Mutating a minibinder against an Acinetobacter HNH endonuclease

Target, an HNH endonuclease from Acinetobacter: MSYKLPKPGTHKAQLLVQLLNGNVVRNSKAKNDLDTANPATAMSQLRLDDHWDDLIERKRIPSKSSTGHDVYVKEYYMTAKTIMELKDSDPRIEKYLEHHRKS

Starting minibinder: MRRVLRLFREYLERVHFRRRVRKVEARLERHPYATARQAIDTFEEENGEALPPEVEDALLRRAGEEERRERPRGERPGRIIVFVLRVIRELARQ

Computed backbone of the complex, before any changes:
Amino acid sequence: MSYKLPKPGTHKAQLLVQLLNGNVVRNSKAKNDLDTANPATAMSQLRLDDHWDDLIERKRIPSKSSTGHDVYVKEYYMTAKTIMELKDSDPRIEKYLEHHRKS
Amino acid sequence: MRRVLRLFREYLERVHFRRRVRKVEARLERHPYATARQAIDTFEEENGEALPPEVEDALLRRAGEEERRERPRGERPGRIIVFVLRVIRELARQ
């Protein structure tokens, strides 16, 4: 199914802009800099409601828990190839990024 | 086998899963047609910690076995909510 650009100003839009700019998004409560309301919900909504899942990569990273245990954190990213292909095939992508720079 | 179950139990305790069960259930039910991989990603997102690799592999293998038991084409392949609940119940029994 084809992806959908989330409405500007939503947490989904903030996550997508991070990914399209080549930034890594971590799924860790201790390291999540997104605002307080439900950042985990925003990622699943972007992936599954807006159909971005096939375009987003994951990497499991070793880390430490707050009590010192060895744990894993999942990082989300888009490859440079995926970002370039999106920009080349869909003129809305660059407009979407430009819109979020001006706000 | 015993190592995988121990790792999964330790994970569930670390993320306080017993206090999250309803929230996680609701999130998984939002996408009932998700693949097992997609549901595991949502599960990890809601819990805030990725599963150990051995546990993820075991869950994906179990999900593949459950998908082969699903009814013919036209049925939802791998009902993720049923899979996750069954795994949770099995581990709770020890």
């Amino acid at each position: 199914m084809s992806y959908k650009l989330p409405k500007p100003g939503t947490h989904k839009a903030q996550l997508l802009v991070q990914l399209l700019n080549g930034n890594v998004v971590r799924n860790s409560k201790a390291k999540n800099d997104l605002d307080t309301a439900n950042p985990a919900t925003a990622m699943s909504q972007l992936r599954l409601d807006d159909h971005w899942d096939d375009l987003i990569e994951r990497k499991r990273i070793p880390s430490k828990s707050s009590t010192g245990h060895d744990v894993y954190v999942k990082e989300y990213y888009m490859t440079a190839k995926t970002i370039m292909e999106l920009k080349d095939s869909d003129p809305r992508i660059e407009k979407y990024l430009e819109h979020h720079r001006k706000s | 086998m015993r190592r995988v179950l121990r790792l999964f139990r330790e994970y569930l305790e670390r993320v306080h899963f017993r206090r999250r069960v309803r929230k996680v259930e609701a999130r998984l039910e939002r996408h009932p047609y998700a693949t097992a991989r997609q549901a595991i990603d949502t599960f990890e997102e809601e819990n805030g910690e990725a599963l150990p690799p051995e546990v993820e592999d075991a869950l994906l293998r179990r999900a593949g076995e459950e998908e082969r038991r699903e009814r013919p084409r036209g049925e939802r392949p791998g009902r993720i909510i049923v899979f996750v609940l069954r795994v949770i119940r099995e581990l709770a029994r020890q």

All structures here are computer models, and every effect on binding is predicted from them rather than measured.

1. Problem: The starting design is the reference. What does R14N, in binder helix 1, do? Solution: Predicted affinity is lower. R14 packs against target V71, whereas the shorter asparagine keeps no steady contact, and binder D41 also loses its salt bridge to target R47. Reduced reach may matter, though the cause is uncertain. R14 stays.

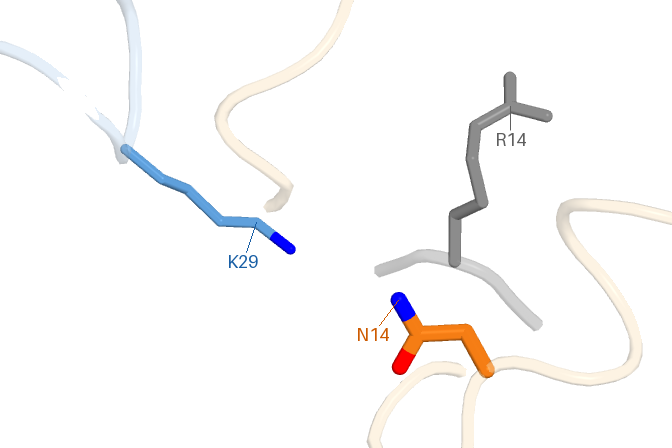
R14N near target K29, with the old binder overlaid on the new pose; in close-ups the old side chain is gray, the new one orange and target residues blue. Each close-up shows one of several predicted models, with close polar atoms joined by dashes; the discussion ignores those that don't recur across predictions.

2. Problem: How does V15A, also in helix 1, compare with the reference? Solution: The mutation is predicted to be neutral. Neither valine nor alanine makes steady contact with the target. Binder A50 and P52 gain packing on target K74 and Y72, respectively, without clear benefit. The reference is unchanged.

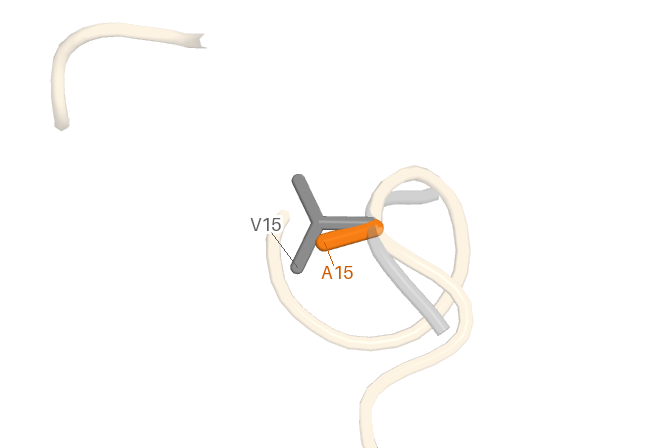
V15A, with no target residue close enough to draw.

3. Problem: What follows from G48A and E49I, in the loop after helix 2, together with E56V in helix 3? Solution: The modelled interface deteriorates. A48 gains packing on target K29, and position 49 trades packing on target V71 for a backbone hydrogen bond to target N27. Uncharged V56 cannot keep the salt bridge to target R60, and the backbone hydrogen bond between binder A50 and target Y72 disappears. Any of these changes could contribute, and none is kept.

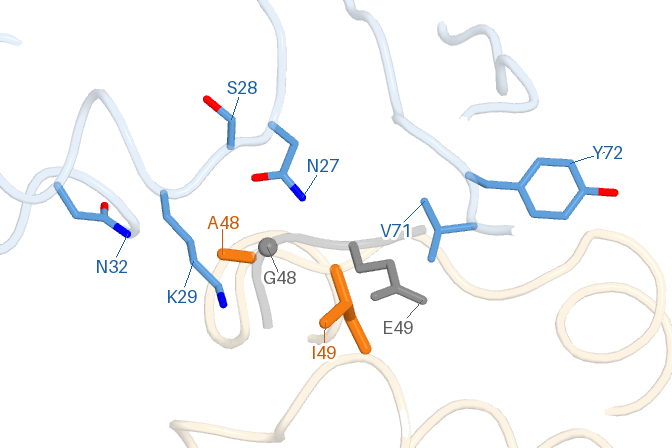
G48A and E49I beside target N27, K29, V71 and Y72.

4. Problem: What is the effect of E46A in helix 2? Solution: Predicted affinity is about the same. The glutamate only grazes target A40 and T41, and alanine still grazes A40, so the carboxylate seems to contribute little. The reference keeps E46.

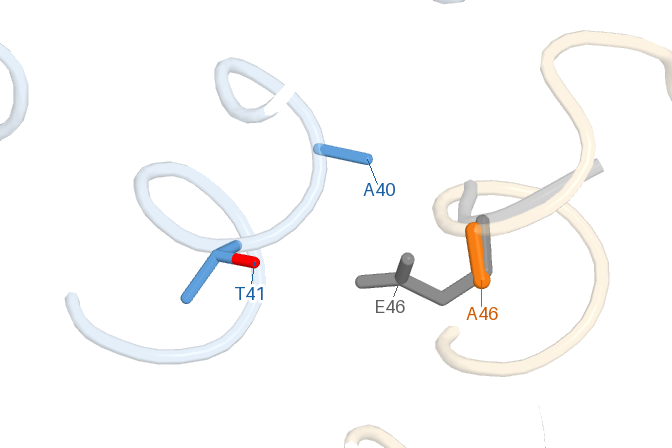
E46A beside target A40 and T41.

5. Problem: How does a mutant with Q38R and E45Y in helix 2 and E56Q in helix 3 fare? Solution: The predicted effect is strongly negative, and no reliable binding arrangement emerges. In the reference, Q38 hydrogen-bonds to target D53, while E45 and E56 form salt bridges with target R47 and R60, respectively. Removing two acids and adding an arginine plausibly suits this basic surface poorly, but the individual effects cannot be separated. The mutant is dropped.

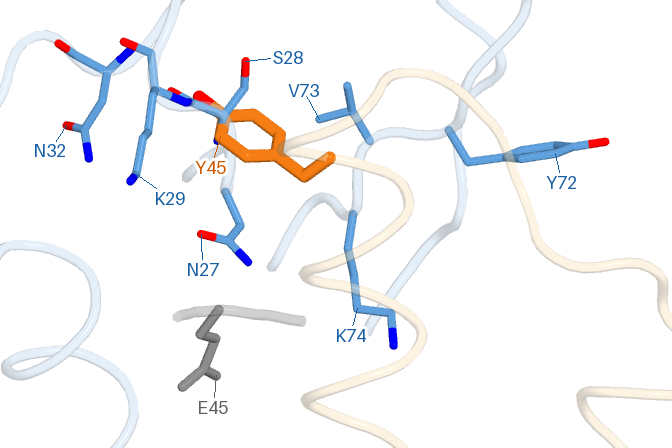
E45Y overlaid on the reference pose, near target N27, K29, Y72 and K74.

6. Problem: What does the loop mutation E49I do alone? Solution: It is expected to reduce affinity. As in mutant 3, packing on target V71 gives way to a backbone hydrogen bond to target N27. Binder R14 also leaves V71, and binder E45 stops packing on N27. New contacts, including binder V15 on V71, apparently fail to compensate. The branched isoleucine may seat the loop differently, and E49 stays.

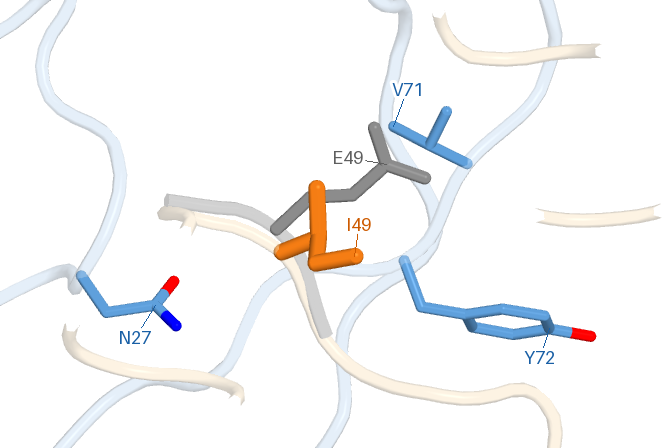
E49I among target N27, V71 and Y72.

7. Problem: What happens with E46S in helix 2, E49R in the loop and E56D in helix 3? Solution: Predicted affinity is much lower, and the binder cannot be placed with confidence. E49R reverses the charge of a residue that packs on target V71, while E56D shortens the acid that reaches target R60. Both look costlier than changing the lightly engaged E46, although this mutant isolates neither. The reference stands.

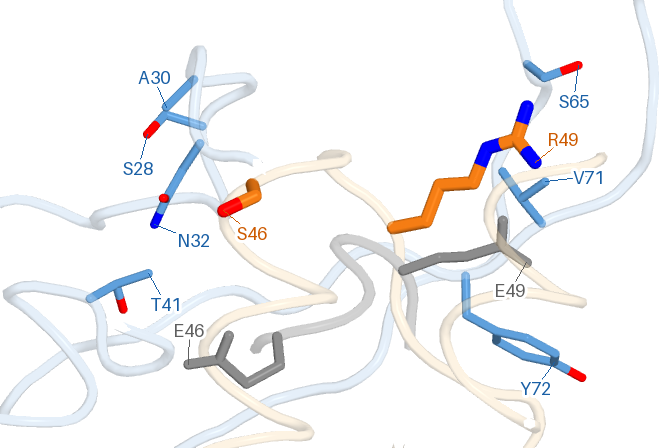
E49R and E46S with target residues including N32, T41, V71 and Y72.

8. Problem: How does R27F, in helix 1, change the prediction? Solution: The modelled interface improves. Arginine only brushes target T41, but phenylalanine packs against target A40, S44, Q45 and L48. Binder E45 also gains a further hydrogen bond to target S44. The ring probably covers the methyl and methylene groups of this helical patch better than a flexible, charged side chain does. The R27F mutant becomes the reference.

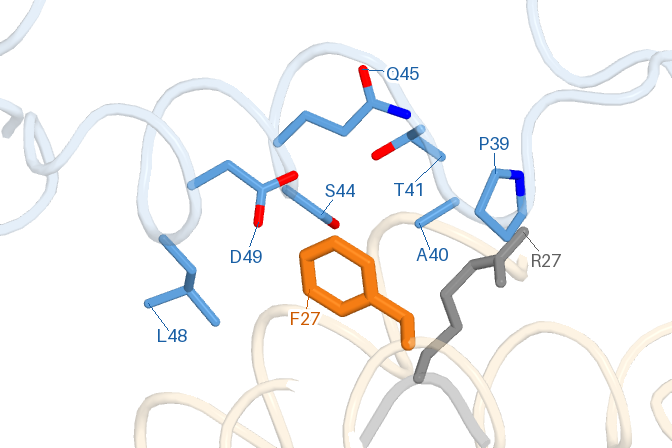
R27F with target residues including A40, S44, Q45 and L48.

9. Problem: With F27 in place, what does E46I in helix 2 do? Solution: The predicted effect is negligible. A backbone hydrogen bond from E46 to target N32 is exchanged for isoleucine packing on target T41, which binder K23 now packs against too. As with alanine, the position appears tolerant. The mutation is not carried forward.

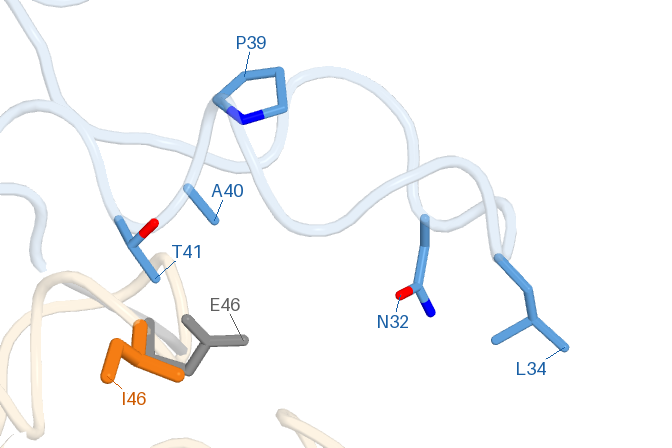
E46I near target N32, A40 and T41.

10. Problem: What comes of T42V and N47F in helix 2 with F83E in helix 4? Solution: The combination is predicted to be deleterious. Positions 42 and 47 make only glancing contacts before and after, and position 83 has no steady contact. Binder Q38 loses its backbone hydrogen bond to target R47. Replacing an aromatic ring with a charge at 83 might disturb the binder's own packing, but the contacts do not settle the cause. The reference is retained.

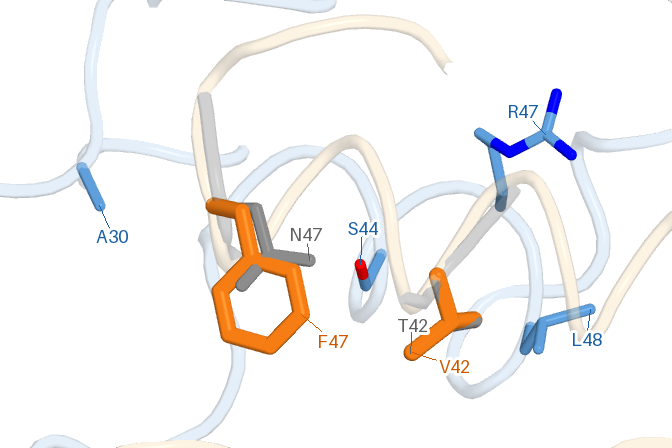
T42V and N47F with target A30, S44, R47 and L48.

11. Problem: How does the binder respond to E45K in helix 2? Solution: The mutation is expected to reduce affinity sharply, leaving no dependable model of the complex. E45 forms a salt bridge with target R47, hydrogen-bonds to target S44 and Y76, and packs against several residues, including target N27 and M43. Lysine would bring a positive charge to R47 and could not accept those hydrogen bonds. E45 stays.

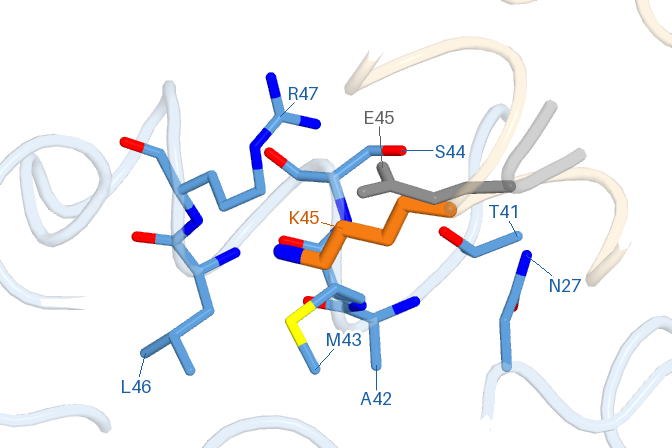
E45K overlaid on the reference pose, near target N27, M43, S44 and R47.

12. Problem: What about E45Q at the same position? Solution: The modelled interface deteriorates severely. Glutamine keeps only packing on target T41, and the salt bridge between binder R30 and target D49 also goes. Since glutamine is about the size of glutamate, the negative charge itself appears necessary, which fits the lysine and tyrosine mutants too. The reference is unchanged.

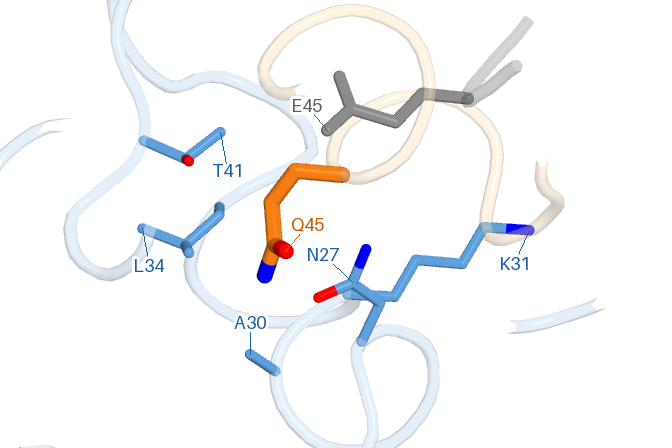
E45Q near target N27, A30 and T41, with the old binder overlaid on the new pose.

13. Problem: What does H31L, in the loop after helix 1, do? Solution: Predicted affinity is far lower, with no trustworthy placement of the binder. H31 packs on target L48 and D49 and hydrogen-bonds to D49. Leucine offers nonpolar surface but neither a flat ring nor a side-chain hydrogen bond, so the site probably needs more than hydrophobic bulk. H31 is kept.

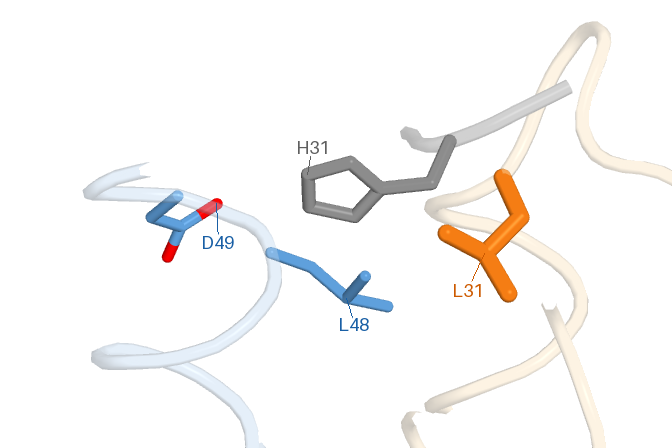
H31L overlaid on the reference pose, beside target L48 and D49.

14. Problem: How do L12I in helix 1, T42V in helix 2 and L51F in the following loop act together? Solution: They are predicted to be neutral. Position 12 still has no steady contact, V42 packs on target S44, and F51 makes a backbone hydrogen bond to target R60. Meanwhile, binder Q38 and E45 each lose a hydrogen bond, to target R47 and S44, respectively. Gains and losses may cancel, and the reference stands.

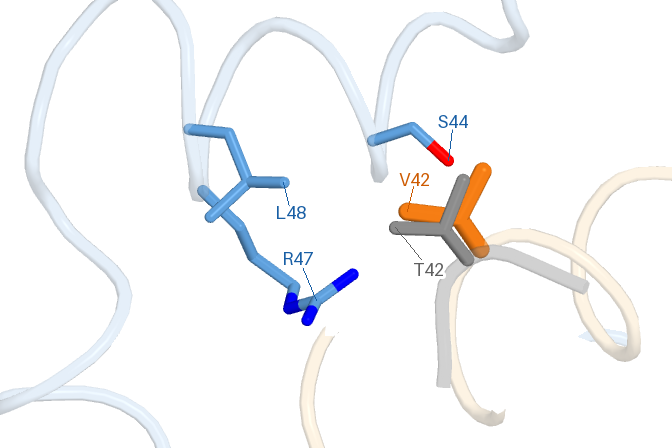
T42V beside target S44, R47 and L48.

15. Problem: What results from R20N, Q38Y and P53L, in helices 1, 2 and 3, respectively? Solution: The predicted effect is strongly negative, and the binder docks differently. Y38 loses glutamine's contacts with target R47, L48 and D53. N20 removes a positive charge from near target K29 and hydrogen-bonds to target R60, while L53 packs on target R58 and R60 instead of R60 and Y72. These contacts reflect the new placement, so no single mutation can be blamed. None is kept.

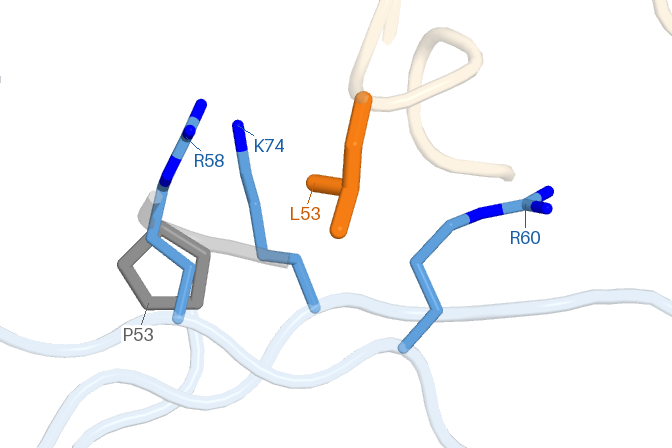
P53L near target R58, R60 and K74, with the old binder overlaid on the new pose.

16. Problem: What is the effect of R18E, N47F and I81Y, in helices 1, 2 and 4, respectively? Solution: Together they are expected to enhance affinity. None of the new side chains steadily touches the target, so direct contacts do not explain the gain. Binder K23 gains a hydrogen bond to the backbone of target N38, and binder F27 extends its packing to target D49. The R14–V71 and D41–R47 contacts lost in mutant 1 disappear here too, so neither seems indispensable. No one mutation can take the credit, and all three enter the reference.

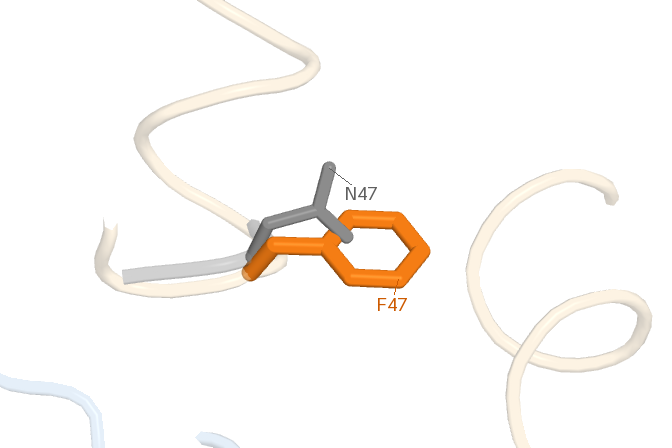
N47F, with no target residue close enough to draw.

17. Problem: How does the new reference respond to R9A and R20Q in helix 1 with E44Q in helix 2? Solution: The modelled interface deteriorates greatly, and the binder shifts. R9 has no steady contact to lose, and R20 only skims target N32 and D33. E44, however, has a salt bridge to target K74 and a backbone hydrogen bond to target N27, both absent with glutamine. Losing that charge is the likeliest cause, though it is not tested alone. The mutant is dropped.

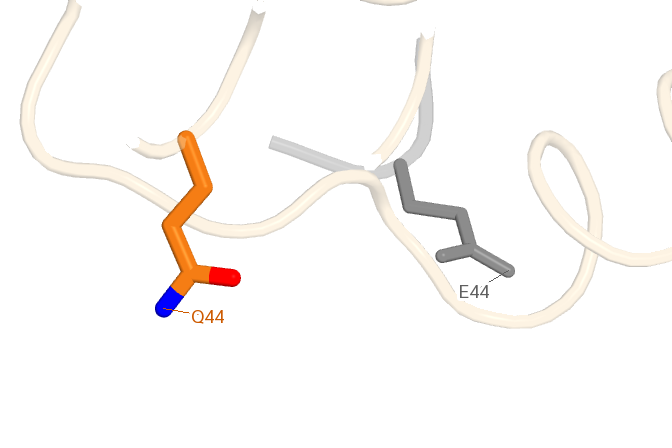
E44Q with the old binder overlaid on the new pose and no target residue close enough to draw.

18. Problem: What does Q38L, in helix 2, do? Solution: It is predicted to be strongly deleterious. Leucine still packs on target L48 but loses the hydrogen bond to target D53 and the backbone hydrogen bond to target R47, even as binder D41 regains its salt bridge to R47. The arginine and tyrosine mutants also fare badly, in combination, which suggests that glutamine's size and polar amide both matter. Q38 stays.

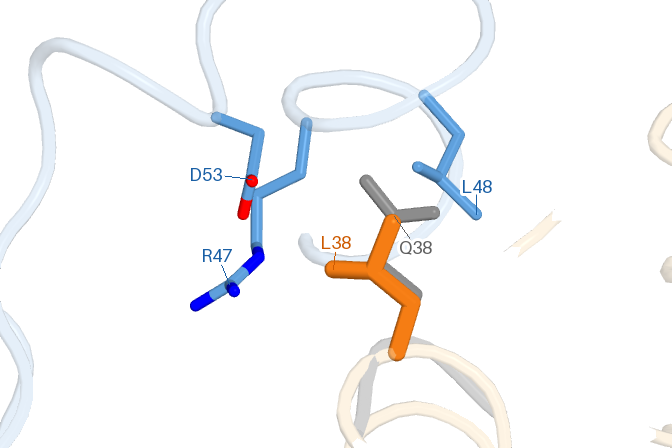
Q38L among target R47, L48 and D53.

The best design is mutant 16, carrying R18E, R27F, N47F and I81Y. Its interface is modelled with confidence, and its predicted affinity is much higher than that of the starting design.

Final minibinder: MRRVLRLFREYLERVHFERRVRKVEAFLERHPYATARQAIDTFEEEFGEALPPEVEDALLRRAGEEERRERPRGERPGRIYVFVLRVIRELARQ

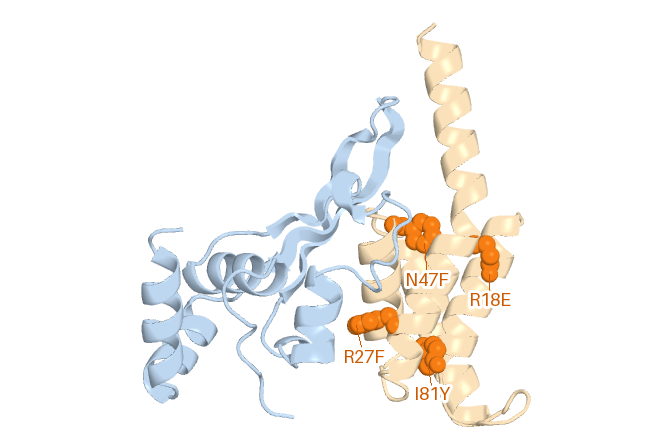
The final complex, with the target pale blue, the binder pale orange and side chains that differ from the start as orange spheres.

For this target, the predictions favor acidic binder residues facing its basic side chains. The clearest case is E45, which pairs with target R47 and hydrogen-bonds to target S44 and Y76. Binder D41, E44 and E56 collectively engage target R58, R60 and K74, although their separate contributions are untested.

Along the neighbouring target helix, the predictions favor an aromatic ring at binder position 27, covering target A40, S44, Q45 and L48. Beside it they favor polar partners: binder H31 and R30 for target D49, and binder Q38 for target D53. Binder residues 49 to 53 lie along target V71 to V73 and R60, with glutamate preferred to isoleucine at 49.

Binder positions 15 and 46 tolerate the substitutions tried. The changes to avoid, according to the models, are neutralizing or reversing the charge of E45, replacing H31 or Q38 with leucine, and probably removing the other acids that face the target's arginines and lysines.